Changing an antibody Fv at its interface with a pyridoxamine 5'-phosphate oxidase family protein

The target is a pyridoxamine 5'-phosphate oxidase family protein from a Thermoleophilaceae bacterium, or possibly one domain of it: MAAANLAELPGWARELLERSPVGHLSYLDDRGRPRVLPVTFAVVGEDLWTAIDQKPKRKPADKIARVRYLRRRPQAALCVDHYEDDWSRLAWVQVMASVEVSEAAGGEGSSGLEALRAKYGHYVDDPPDGPFLSLRPERVLCWRASED

The starting binder is an antibody Fv with VH and VL chains: VH: DVQLQESGPSLVKPSQTLSLTCSVTGDYGGNDEWSWIRKFPGNRLEYMGYVSYDGKTGYNPSLKSRISITRDTSKNQYYLDLNSVTTEDTATYYCANLNHGYWGQGTLVTVSA VL: DIVLTQSPATLSVTPGNSVSLSCRASQSIKGALHWYQQKSHESPRLLIKATSILQSGIPSRFSGSGSGTDFTLSINSVETEDFGMYFCQQFFTSLKTFGGGTKLEIK

A model of the two together, with the target as the first chain:
Amino acid sequence: MAAANLAELPGWARELLERSPVGHLSYLDDRGRPRVLPVTFAVVGEDLWTAIDQKPKRKPADKIARVRYLRRRPQAALCVDHYEDDWSRLAWVQVMASVEVSEAAGGEGSSGLEALRAKYGHYVDDPPDGPFLSLRPERVLCWRASED
Amino acid sequence: DVQLQESGPSLVKPSQTLSLTCSVTGDYGGNDEWSWIRKFPGNRLEYMGYVSYDGKTGYNPSLKSRISITRDTSKNQYYLDLNSVTTEDTATYYCANLNHGYWGQGTLVTVSA
Amino acid sequence: DIVLTQSPATLSVTPGNSVSLSCRASQSIKGALHWYQQKSHESPRLLIKATSILQSGIPSRFSGSGSGTDFTLSINSVETEDFGMYFCQQFFTSLKTFGGGTKLEIK
């Protein structure tokens, strides 16, 4: 199934995005080569938010490079899936999005940061300091084996 | 889909321990945090405490000397023990995952001689 | 220890009118506030996440606003199914707290 935004998704696909703890974010580096990594993310209305979380990578240079790549080529995809050995229960959602890079929320009440803190208990006491990526969906694909 | 169900006695005598079980189906695993909340007569909600995926707990200071929240990850069950109950502990008890807004249906526990 | 104070305690309204419910925190909680509805004999239902994020399946007549210490749940053109209890809940700290609730009842 294909949709233009999150609001057009079936309930099961929206639920997969809301509940899944990990998504796989892909984008192009400055040479046009694909990169993909696991990220935490949260749904905020019709957008998806993720932080450039430093836990597995603590080098400032990695954050700077990723910000540079996404500012130059502000397109990304996020894939969220459910896998189990009973293949009749497989599902995935793929979000193709334009990206905006936001610095750490300088003010109180940032919807993205608070949504991440609401979803991930680790972020309550140790919030990500940014920068953040706001993903605006342009095309969303989803599939579930039970509907095949 | 995650479902939560509370179980345990509906009547407990004063000075005894109230023990409740939350059974979770549709298992997420991972980073979930499970909470106990109660609703008093008069519709006031009180957060009692939580247990996280790594076994860390936190308790409402007003209950700290009397409360224990534990888990059995192999059964996907979460337990509330509240010691030395009085009639003021009469309430509807809920388990919940507040990160995702999932609540059990609640179980009324009456503390009466 | 974050105390949430909801006001008014009871709000009587004729269906079709609009209302605002207040939640005040004893210290800044930035935007870390949820709103719940609870009808008689039901479990609480999450309406608004993180101050202003309307949850899927919740009517658009509900909205949330505020930051810091002062938060508002607004209901435009109240419908008969909206009557019940409304609670705010902070998640600024790992140990959560609830407000005392506002009862929305028919006038």
């Amino acid at each position: 199934m294909a949709a233009a935004n999150l609001a057009e998704l079936p309930g099961w696909a929206r639920e997969l995005l809301e509940r899944s703890p990990v998504g796989h974010l892909s984008y192009l580096d400055d040479r046009g080569r694909p990169r993909v990594l696991p990220v935490t993310f949260a749904v905020v209305g019709e957008d998806l938010w993720t932080a450039i979380d430093q836990k597995p990578k603590r080098k400032p240079a990695d954050k700077i490079a990723r910000v540079r790549y996404l500012r130059r080529r502000p397109q990304a995809a996020l894939c969220v899936d459910h896998y189990e050995d009973d293949w009749s229960r497989l599902a995935w959602v793929q979000v193709m999005a334009s990206v905006e890079v936001s610095e750490a929320a300088g003010g109180e009440g940032s919807s993205g940061l608070e949504a991440l803190r609401a979803k991930y208990g680790h972020y309550v006491d140790d919030p990500p300091d940014g920068p953040f990526l706001s993903l605006r969906p342009e095309r969303v694909l989803c599939w579930r084996a039970s509907e095949d | 889909d995650v479902q939560l169900q509370e179980s345990g006695p509906s009547l407990v005598k004063p000075s005894q321990t109230l023990s409740l079980t939350c059974s979770v189906t549709g298992d997420y695993g991972g980073n979930d945090e499970w909470s106990w909340i109660r609703k008093f007569p008069g519709n006031r909600l009180e957060y009692m405490g939580y247990v996280s995926y790594d076994g860390k707990t936190g308790y409402n200071p007003s209950l700290k000397s009397r409360i224990s929240i534990t888990r059995d990850t192999s059964k996907n069950q979460y337990y509330l023990d509240l010691n030395s109950v009085t009639t003021e502990d009469t309430a509807t008890y809920y388990c919940a995952n507040l990160n995702h807004g999932y609540w059990g249906q609640g179980t009324l526990v009456t503390v009466s001689a | 220890d974050i105390v949430l104070t909801q006001s008014p305690a009871t709000l009587s309204v004729t269906p079709g009118n609009s209302v605002s419910l207040s939640c005040r925190a004893s210290q800044s909680i930035k935007g870390a506030l949820h709103w719940y509805q609870q009808k008689s004999h039901e479990s609480p239902r999450l309406l608004i996440k993180a101050t202003s994020i309307l949850q899927s399946g919740i009517p658009s007549r509900f909205s949330g606003s505020g930051s810091g210490t002062d938060f508002t749940l607004s209901i435009n053109s109240v419908e008969t199914e909206d009557f019940g209890m409304y609670f705010c809940q902070q998640f600024f700290t790992s140990l959560k707290t609830f407000g005392g609730g506002t009862k929305l009842e028919i006038k």

The site centers on two helical stretches of the target, one carrying Glu15, Glu18 and Arg19, the other Glu114, Arg117, Ala118 and Lys119. At the start, VH Tyr102 lies against Arg19 and hydrogen-bonds to it, while VL Lys49 forms a salt bridge with Glu18 and rests on Ala118. VL Ala50 meets Glu114, VL Ile53 covers Val44 and Ala115, VL Phe91 sits against Arg117 and Ala118, and the backbone of VL Phe92 hydrogen-bonds to Arg117.

Binder residues are labelled VH or VL and numbered sequentially along each chain, without an antibody numbering scheme; unlabelled residues belong to the target. All structures and outcomes here are computed, and none has been confirmed by experiment. Each trial is compared with the parent, the best design up to that point.

Trial 1 makes VH H100F in CDR-H3, where the histidine only grazes Glu18, Arg19 and Lys119. The variant ranks about level with the parent and is not kept. The phenylalanine settles against Arg19 and Lys119, but this closer packing brings no evident gain.

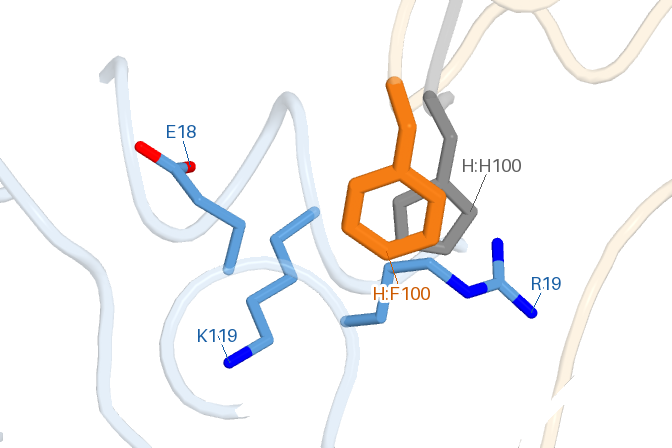
VH H100F is shown with the old side chain in gray, the new one in orange, and target residues Glu18, Arg19 and Lys119 in blue. Throughout, dashed lines are the polar contacts of just the one model drawn; only those that persist from model to model count as bonds in the text.

Trial 2 makes VL F92G in CDR-L3, at the residue whose backbone bonds to Arg117. The modelled interaction gets stronger, and this variant becomes the parent. The glycine only brushes Arg117, Val124 and Asp125, while VH Asp27 gains a salt bridge with Arg19. The ring was apparently dispensable, and removing it may let the Fv settle differently.

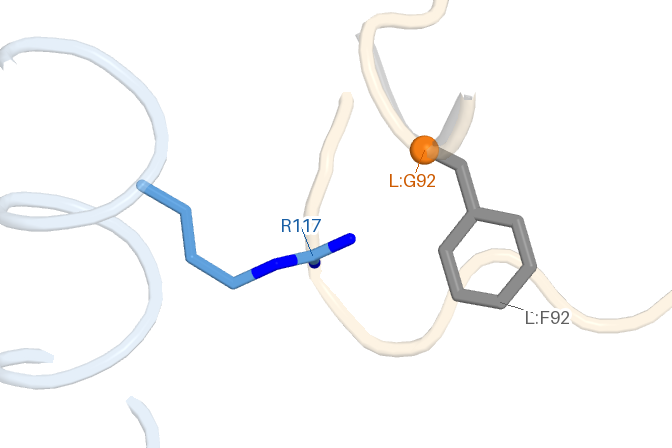
VL F92G is shown beside target Arg117.

Trial 3 combines VH N99L + H100Y. In the parent, VH Asn99 hydrogen-bonds to the backbone of Ala118, and VH His100 now rests on Arg19. The pair scores below the parent and is dropped. The leucine lies against Ala118 and Lys119, and the tyrosine against Glu18 and Arg19, with a hydrogen bond to the Glu18 backbone. VH Asn31 reaches Pro21, but VL Lys49 leaves Ala118. A leucine side chain cannot replace the asparagine's hydrogen bond, which is a plausible cost, though neither change is tested alone.

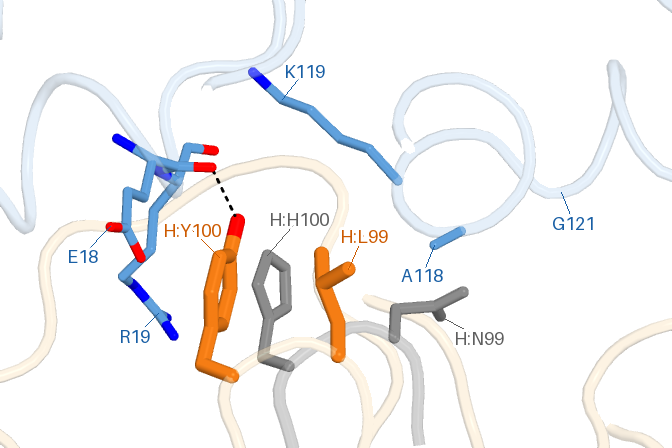
VH N99L + H100Y is shown with target Glu18, Arg19, Ala118 and Lys119.

Trial 4 makes VL G31N in CDR-L1, where the glycine makes faint contact with Glu114. It ranks far worse, and the parent stays. The prediction cannot place this variant reliably, so there are no new contacts to interpret. The position may need glycine's small size or its unusual backbone freedom.

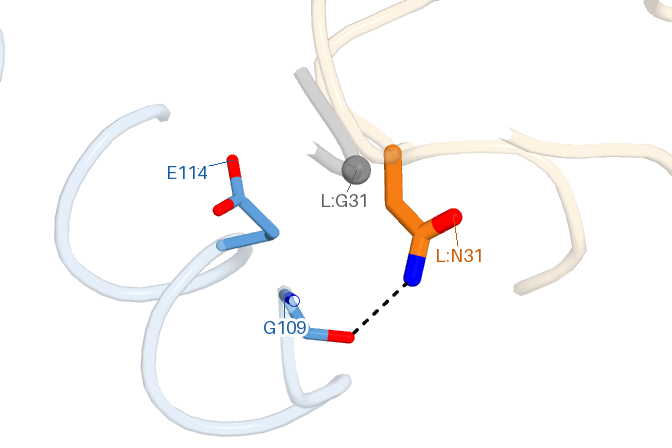
VL G31N is shown near target Gly109 and Glu114.

Trial 5, VH H100S, replaces the histidine resting on Arg19. Predicted binding is essentially unchanged, so the parent is retained. The serine hardly reaches Arg19, but VH Asp32 gains a salt bridge with that arginine, VH Asn31 meets Pro21 and VH Tyr102 meets Glu15. VL Lys49 loses contact with Ala118. Since both phenylalanine and serine are tolerated, little seems to depend on this particular side chain.

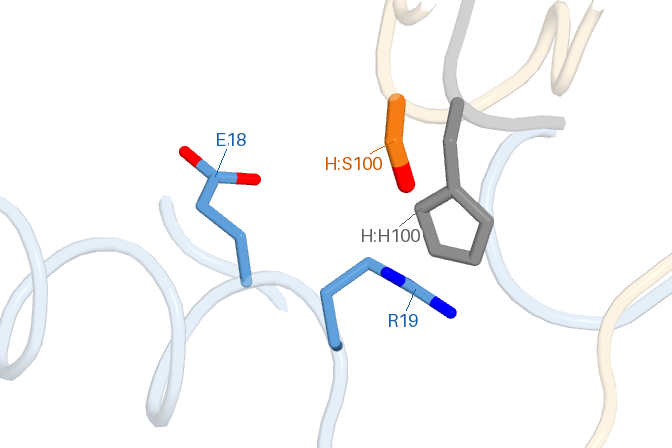
VH H100S is shown with target Glu18 and Arg19.

Trial 6 makes VH N99Q, lengthening the amide side chain that bonds to the Ala118 backbone. The change is predicted to boost binding and is carried forward. The glutamine bonds to the backbone of Lys119 instead, VH Asn31 gains contact with Pro21, and VH Asp27 loses its salt bridge with Arg19. An extra methylene may give the amide a more comfortable reach to the target backbone, while keeping the hydrogen bonding that leucine lacks.

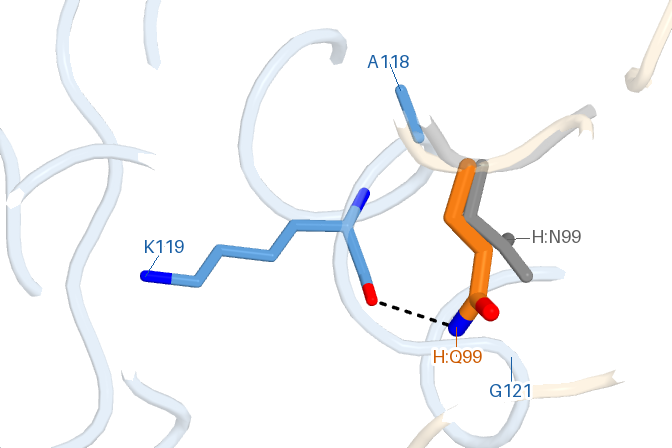
VH N99Q is shown with target Ala118, Lys119 and Gly121.

Trial 7 combines VH Y28R + VL G31Y, at residues that lightly touch Arg19 and Glu114, respectively. The variant underperforms in silico and is set aside. The arginine only skims Arg19 and His82, the new tyrosine packs against Ser110 and Glu114, and VH Asp27 regains its bridge to Arg19. These contacts do not explain the decline. It fits a preference for VL Gly31, but the VH change could also be responsible.

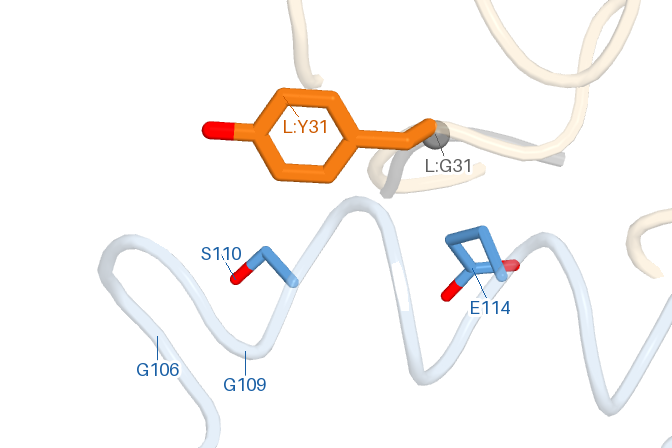
VL G31Y is shown with target Gly109, Ser110 and Glu114.

Trial 8 makes VH G29R in CDR-H1, where the glycine just reaches Pro21. The modelled interaction gets weaker, and the change is discarded. The arginine lies against Pro21 and hydrogen-bonds to His82, but nearby VH Asn31 loses a hydrogen bond it makes to the Lys119 backbone in the parent. The new contacts may be worth less than the one they displace.

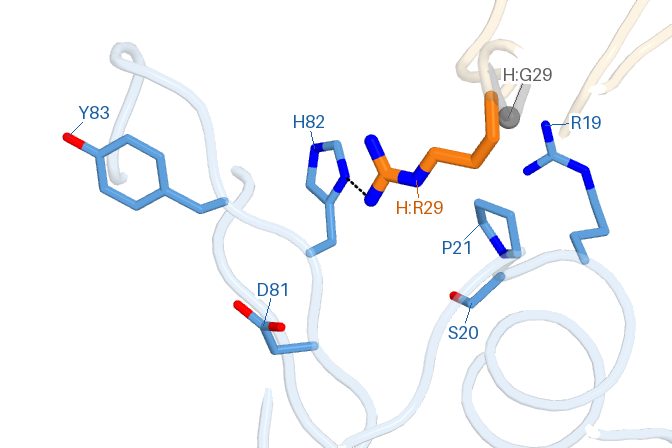
VH G29R is shown with target Arg19, Ser20, Pro21 and His82.

Trial 9 combines VH N31M + VL F91E. The asparagine touches Pro21 and bonds to the Lys119 backbone, while the phenylalanine covers Arg117 and Ala118. This variant scores far below the parent and is not kept. No dependable binding arrangement emerges. Removing a hydrogen-bonding amide and replacing an aromatic ring with a charge could each be harmful, and this trial cannot separate them.

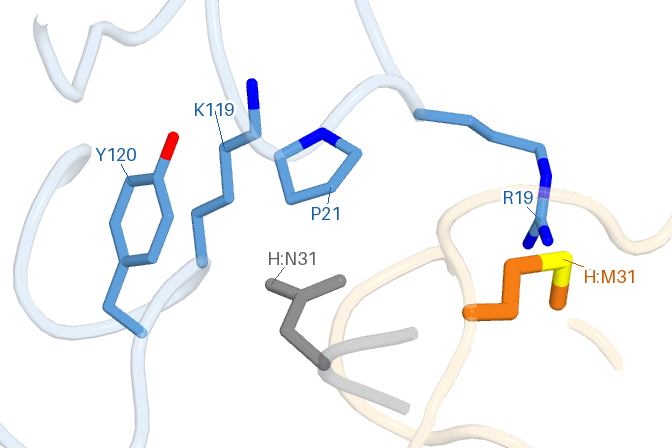
VH N31M is laid onto the parent's pose, with target Arg19, Pro21, Lys119 and Tyr120.

Trial 10 combines VH G29Y + Y102N. The glycine has only glancing contact with Pro21, while VH Tyr102 now hydrogen-bonds to Glu15 and leans on Arg19. The pair outperforms the parent in silico, and both changes are carried forward. VH Tyr29 lies across Arg19, Ser20 and Pro21, whereas VH Asn102 scarcely touches Arg19 and VH Val2 loses contact with it. A broad ring may suit this stretch better than the arginine of trial 8, although the gain cannot be assigned to either change alone.

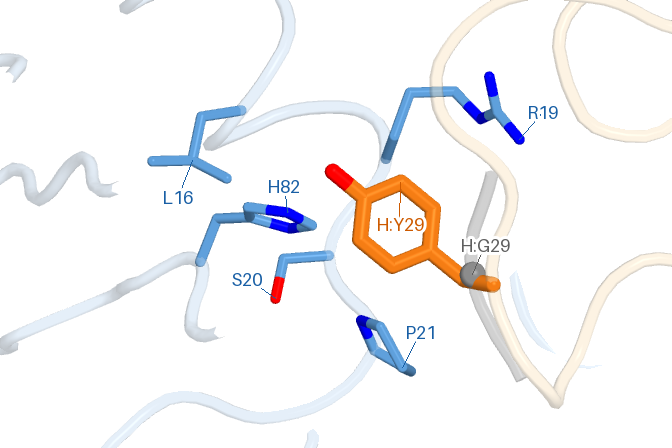
VH G29Y is shown with target Leu16, Arg19, Ser20, Pro21 and His82.

Trial 11 makes VL K49H, at the framework lysine that pairs with Glu18 and rests on Ala118. It is predicted to diminish binding sharply, so the lysine stays. The histidine holds no consistent contact with the target, and VH contacts shift too. VH Asp27 trades a salt bridge with Arg89 for one with Arg19, VH Tyr28 meets Arg89, and VH Asn102 bonds to Arg19. VH Tyr29 leaves Pro21, and VH Asn31 loses its bond to Lys119. Histidine is shorter than lysine and mostly uncharged, so it probably cannot maintain a salt bridge that helps position the whole Fv.

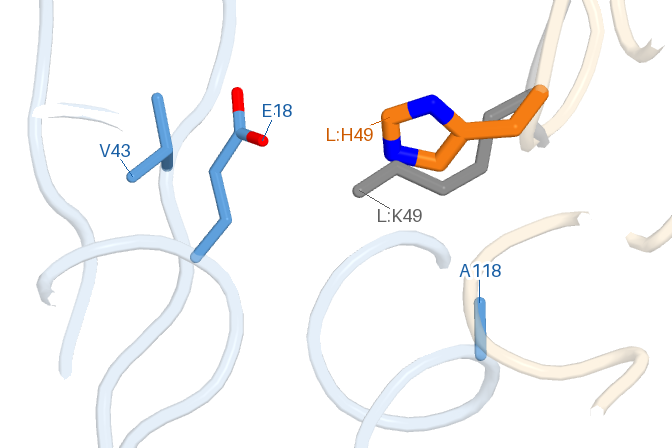
VL K49H is shown with target Glu18, Val43 and Ala118.

Trial 12 makes VL A32R in CDR-L1, where the alanine lightly contacts Glu114 and Arg117. It ranks far worse and is dropped. The model finds no convincing placement for the variant. Although Glu114 offers an opposite charge, arginine may be too large here or be repelled by Arg117.

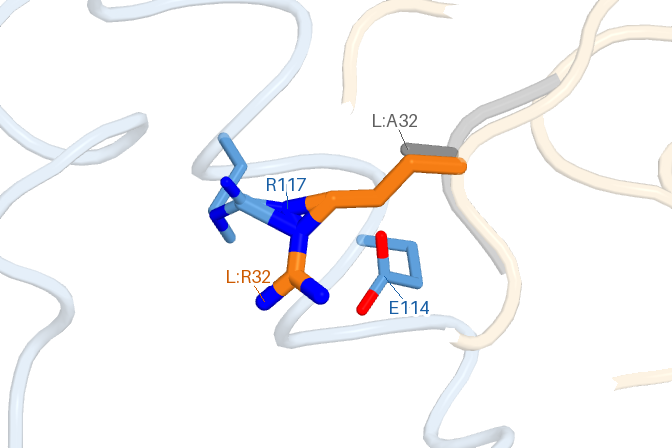
VL A32R is shown with target Glu114 and Arg117.

Trial 13 combines VH Y29E + N102G. The tyrosine spans Arg19, Ser20 and Pro21, and the asparagine grazes Arg19. The result scores below the parent, which is retained. Glutamate touches the same residues as the tyrosine, glycine has no lasting contact, and VH Val2 returns to Arg19. A carboxylate may cover this surface less well than a ring, or glycine may loosen CDR-H3; the pairing leaves both possibilities open.

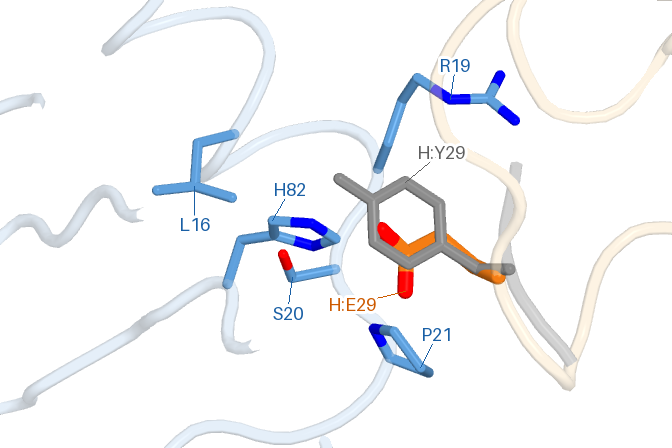
VH Y29E is shown with target Arg19, Ser20 and Pro21.

Trial 14 makes VL F91D, replacing the ring that lies on Arg117 and Ala118. The modelled interaction becomes much weaker, and the phenylalanine is kept. No trustworthy complex is predicted. This position probably needs nonpolar packing against the alanine and the arginine's hydrocarbon stem more than it needs an opposite charge, a reading that also fits the glutamate in trial 9.

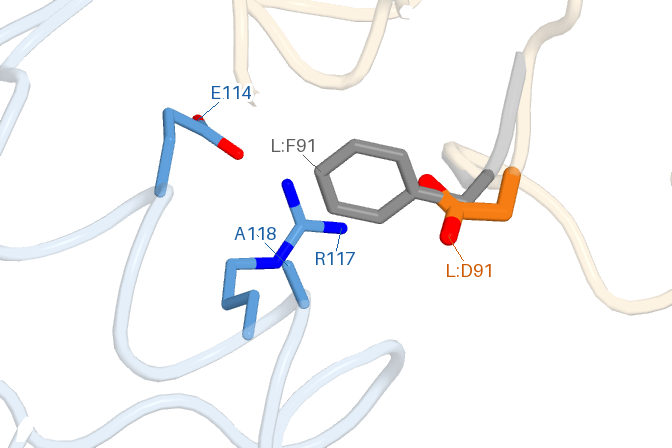
VL F91D is laid onto the parent's pose, with target Glu114, Arg117 and Ala118.

Trial 15 makes VH N31F, at the asparagine that touches Pro21 and bonds to the Lys119 backbone. The variant ranks worse and is not adopted. Phenylalanine keeps the Pro21 contact but cannot supply the hydrogen bond. VH Tyr29 leaves Ser20 and Pro21 and meets Leu16, VH Asp27 loses its bridge to Arg89, and VH Tyr28 and VH Val2 pick up Arg89 and Arg19, respectively. The lost bond and the rearranged CDR-H1 contacts may both contribute.

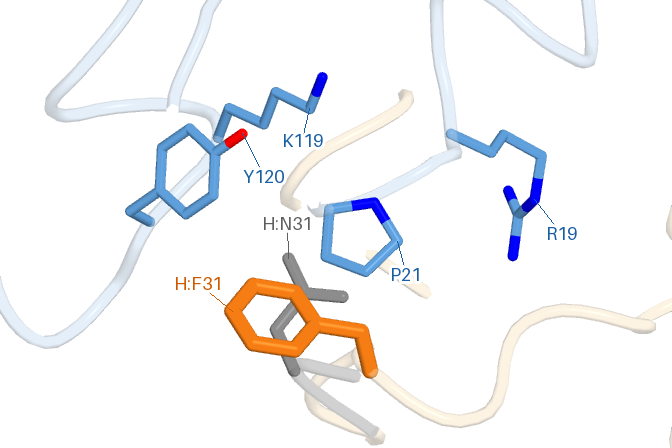
VH N31F is shown with target Arg19, Pro21, Lys119 and Tyr120.

The best design overall comes from trial 10 and carries VH G29Y + N99Q + Y102N together with VL F92G. It ranks far better than the starting design, and its interface is predicted with confidence.

Its sequence is: VH: DVQLQESGPSLVKPSQTLSLTCSVTGDYYGNDEWSWIRKFPGNRLEYMGYVSYDGKTGYNPSLKSRISITRDTSKNQYYLDLNSVTTEDTATYYCANLQHGNWGQGTLVTVSA VL: DIVLTQSPATLSVTPGNSVSLSCRASQSIKGALHWYQQKSHESPRLLIKATSILQSGIPSRFSGSGSGTDFTLSINSVETEDFGMYFCQQFGTSLKTFGGGTKLEIK

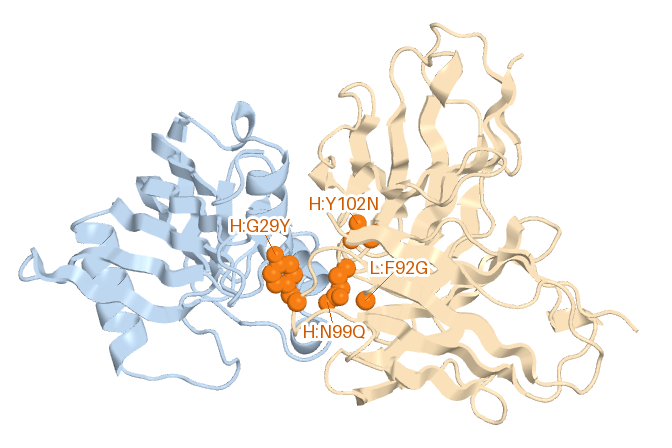
The whole final complex is shown with the target in pale blue, the binder in pale orange, and side chains that differ from the start as orange spheres.

For this target, the predictions favor a lysine at VL 49 to pair with Glu18 and a nonpolar ring at VL 91 over Arg117 and Ala118. They also favor amides that reach the Lys119 backbone, supplied by VH Asn31 and VH Gln99. Glycine suits VL 92, whose backbone bonds to Arg117 in the final model. VH Tyr29 across Arg19, Ser20 and Pro21 is favored at least in combination with VH Asn102. Modelled salt bridges from VH Asp27 to Arg89 and VH Asp32 to Arg19 add to the interface, as do the contacts of VL Ala50, VL Ser52 and VL Ile53 with Glu114, Ser111 and Val44, though none of these binder positions is varied.

The predictions tolerate phenylalanine or serine at VH 100 and favor leaving VL Gly31 and VL Ala32 small. They argue against acidic residues at VL 91, histidine at VL 49, arginine at VH 29, and trading the backbone-binding amides for hydrophobic side chains. Although the site is rich in charges, no variant that adds a charged side chain ranks better, and extra contacts alone are a poor guide to predicted binding.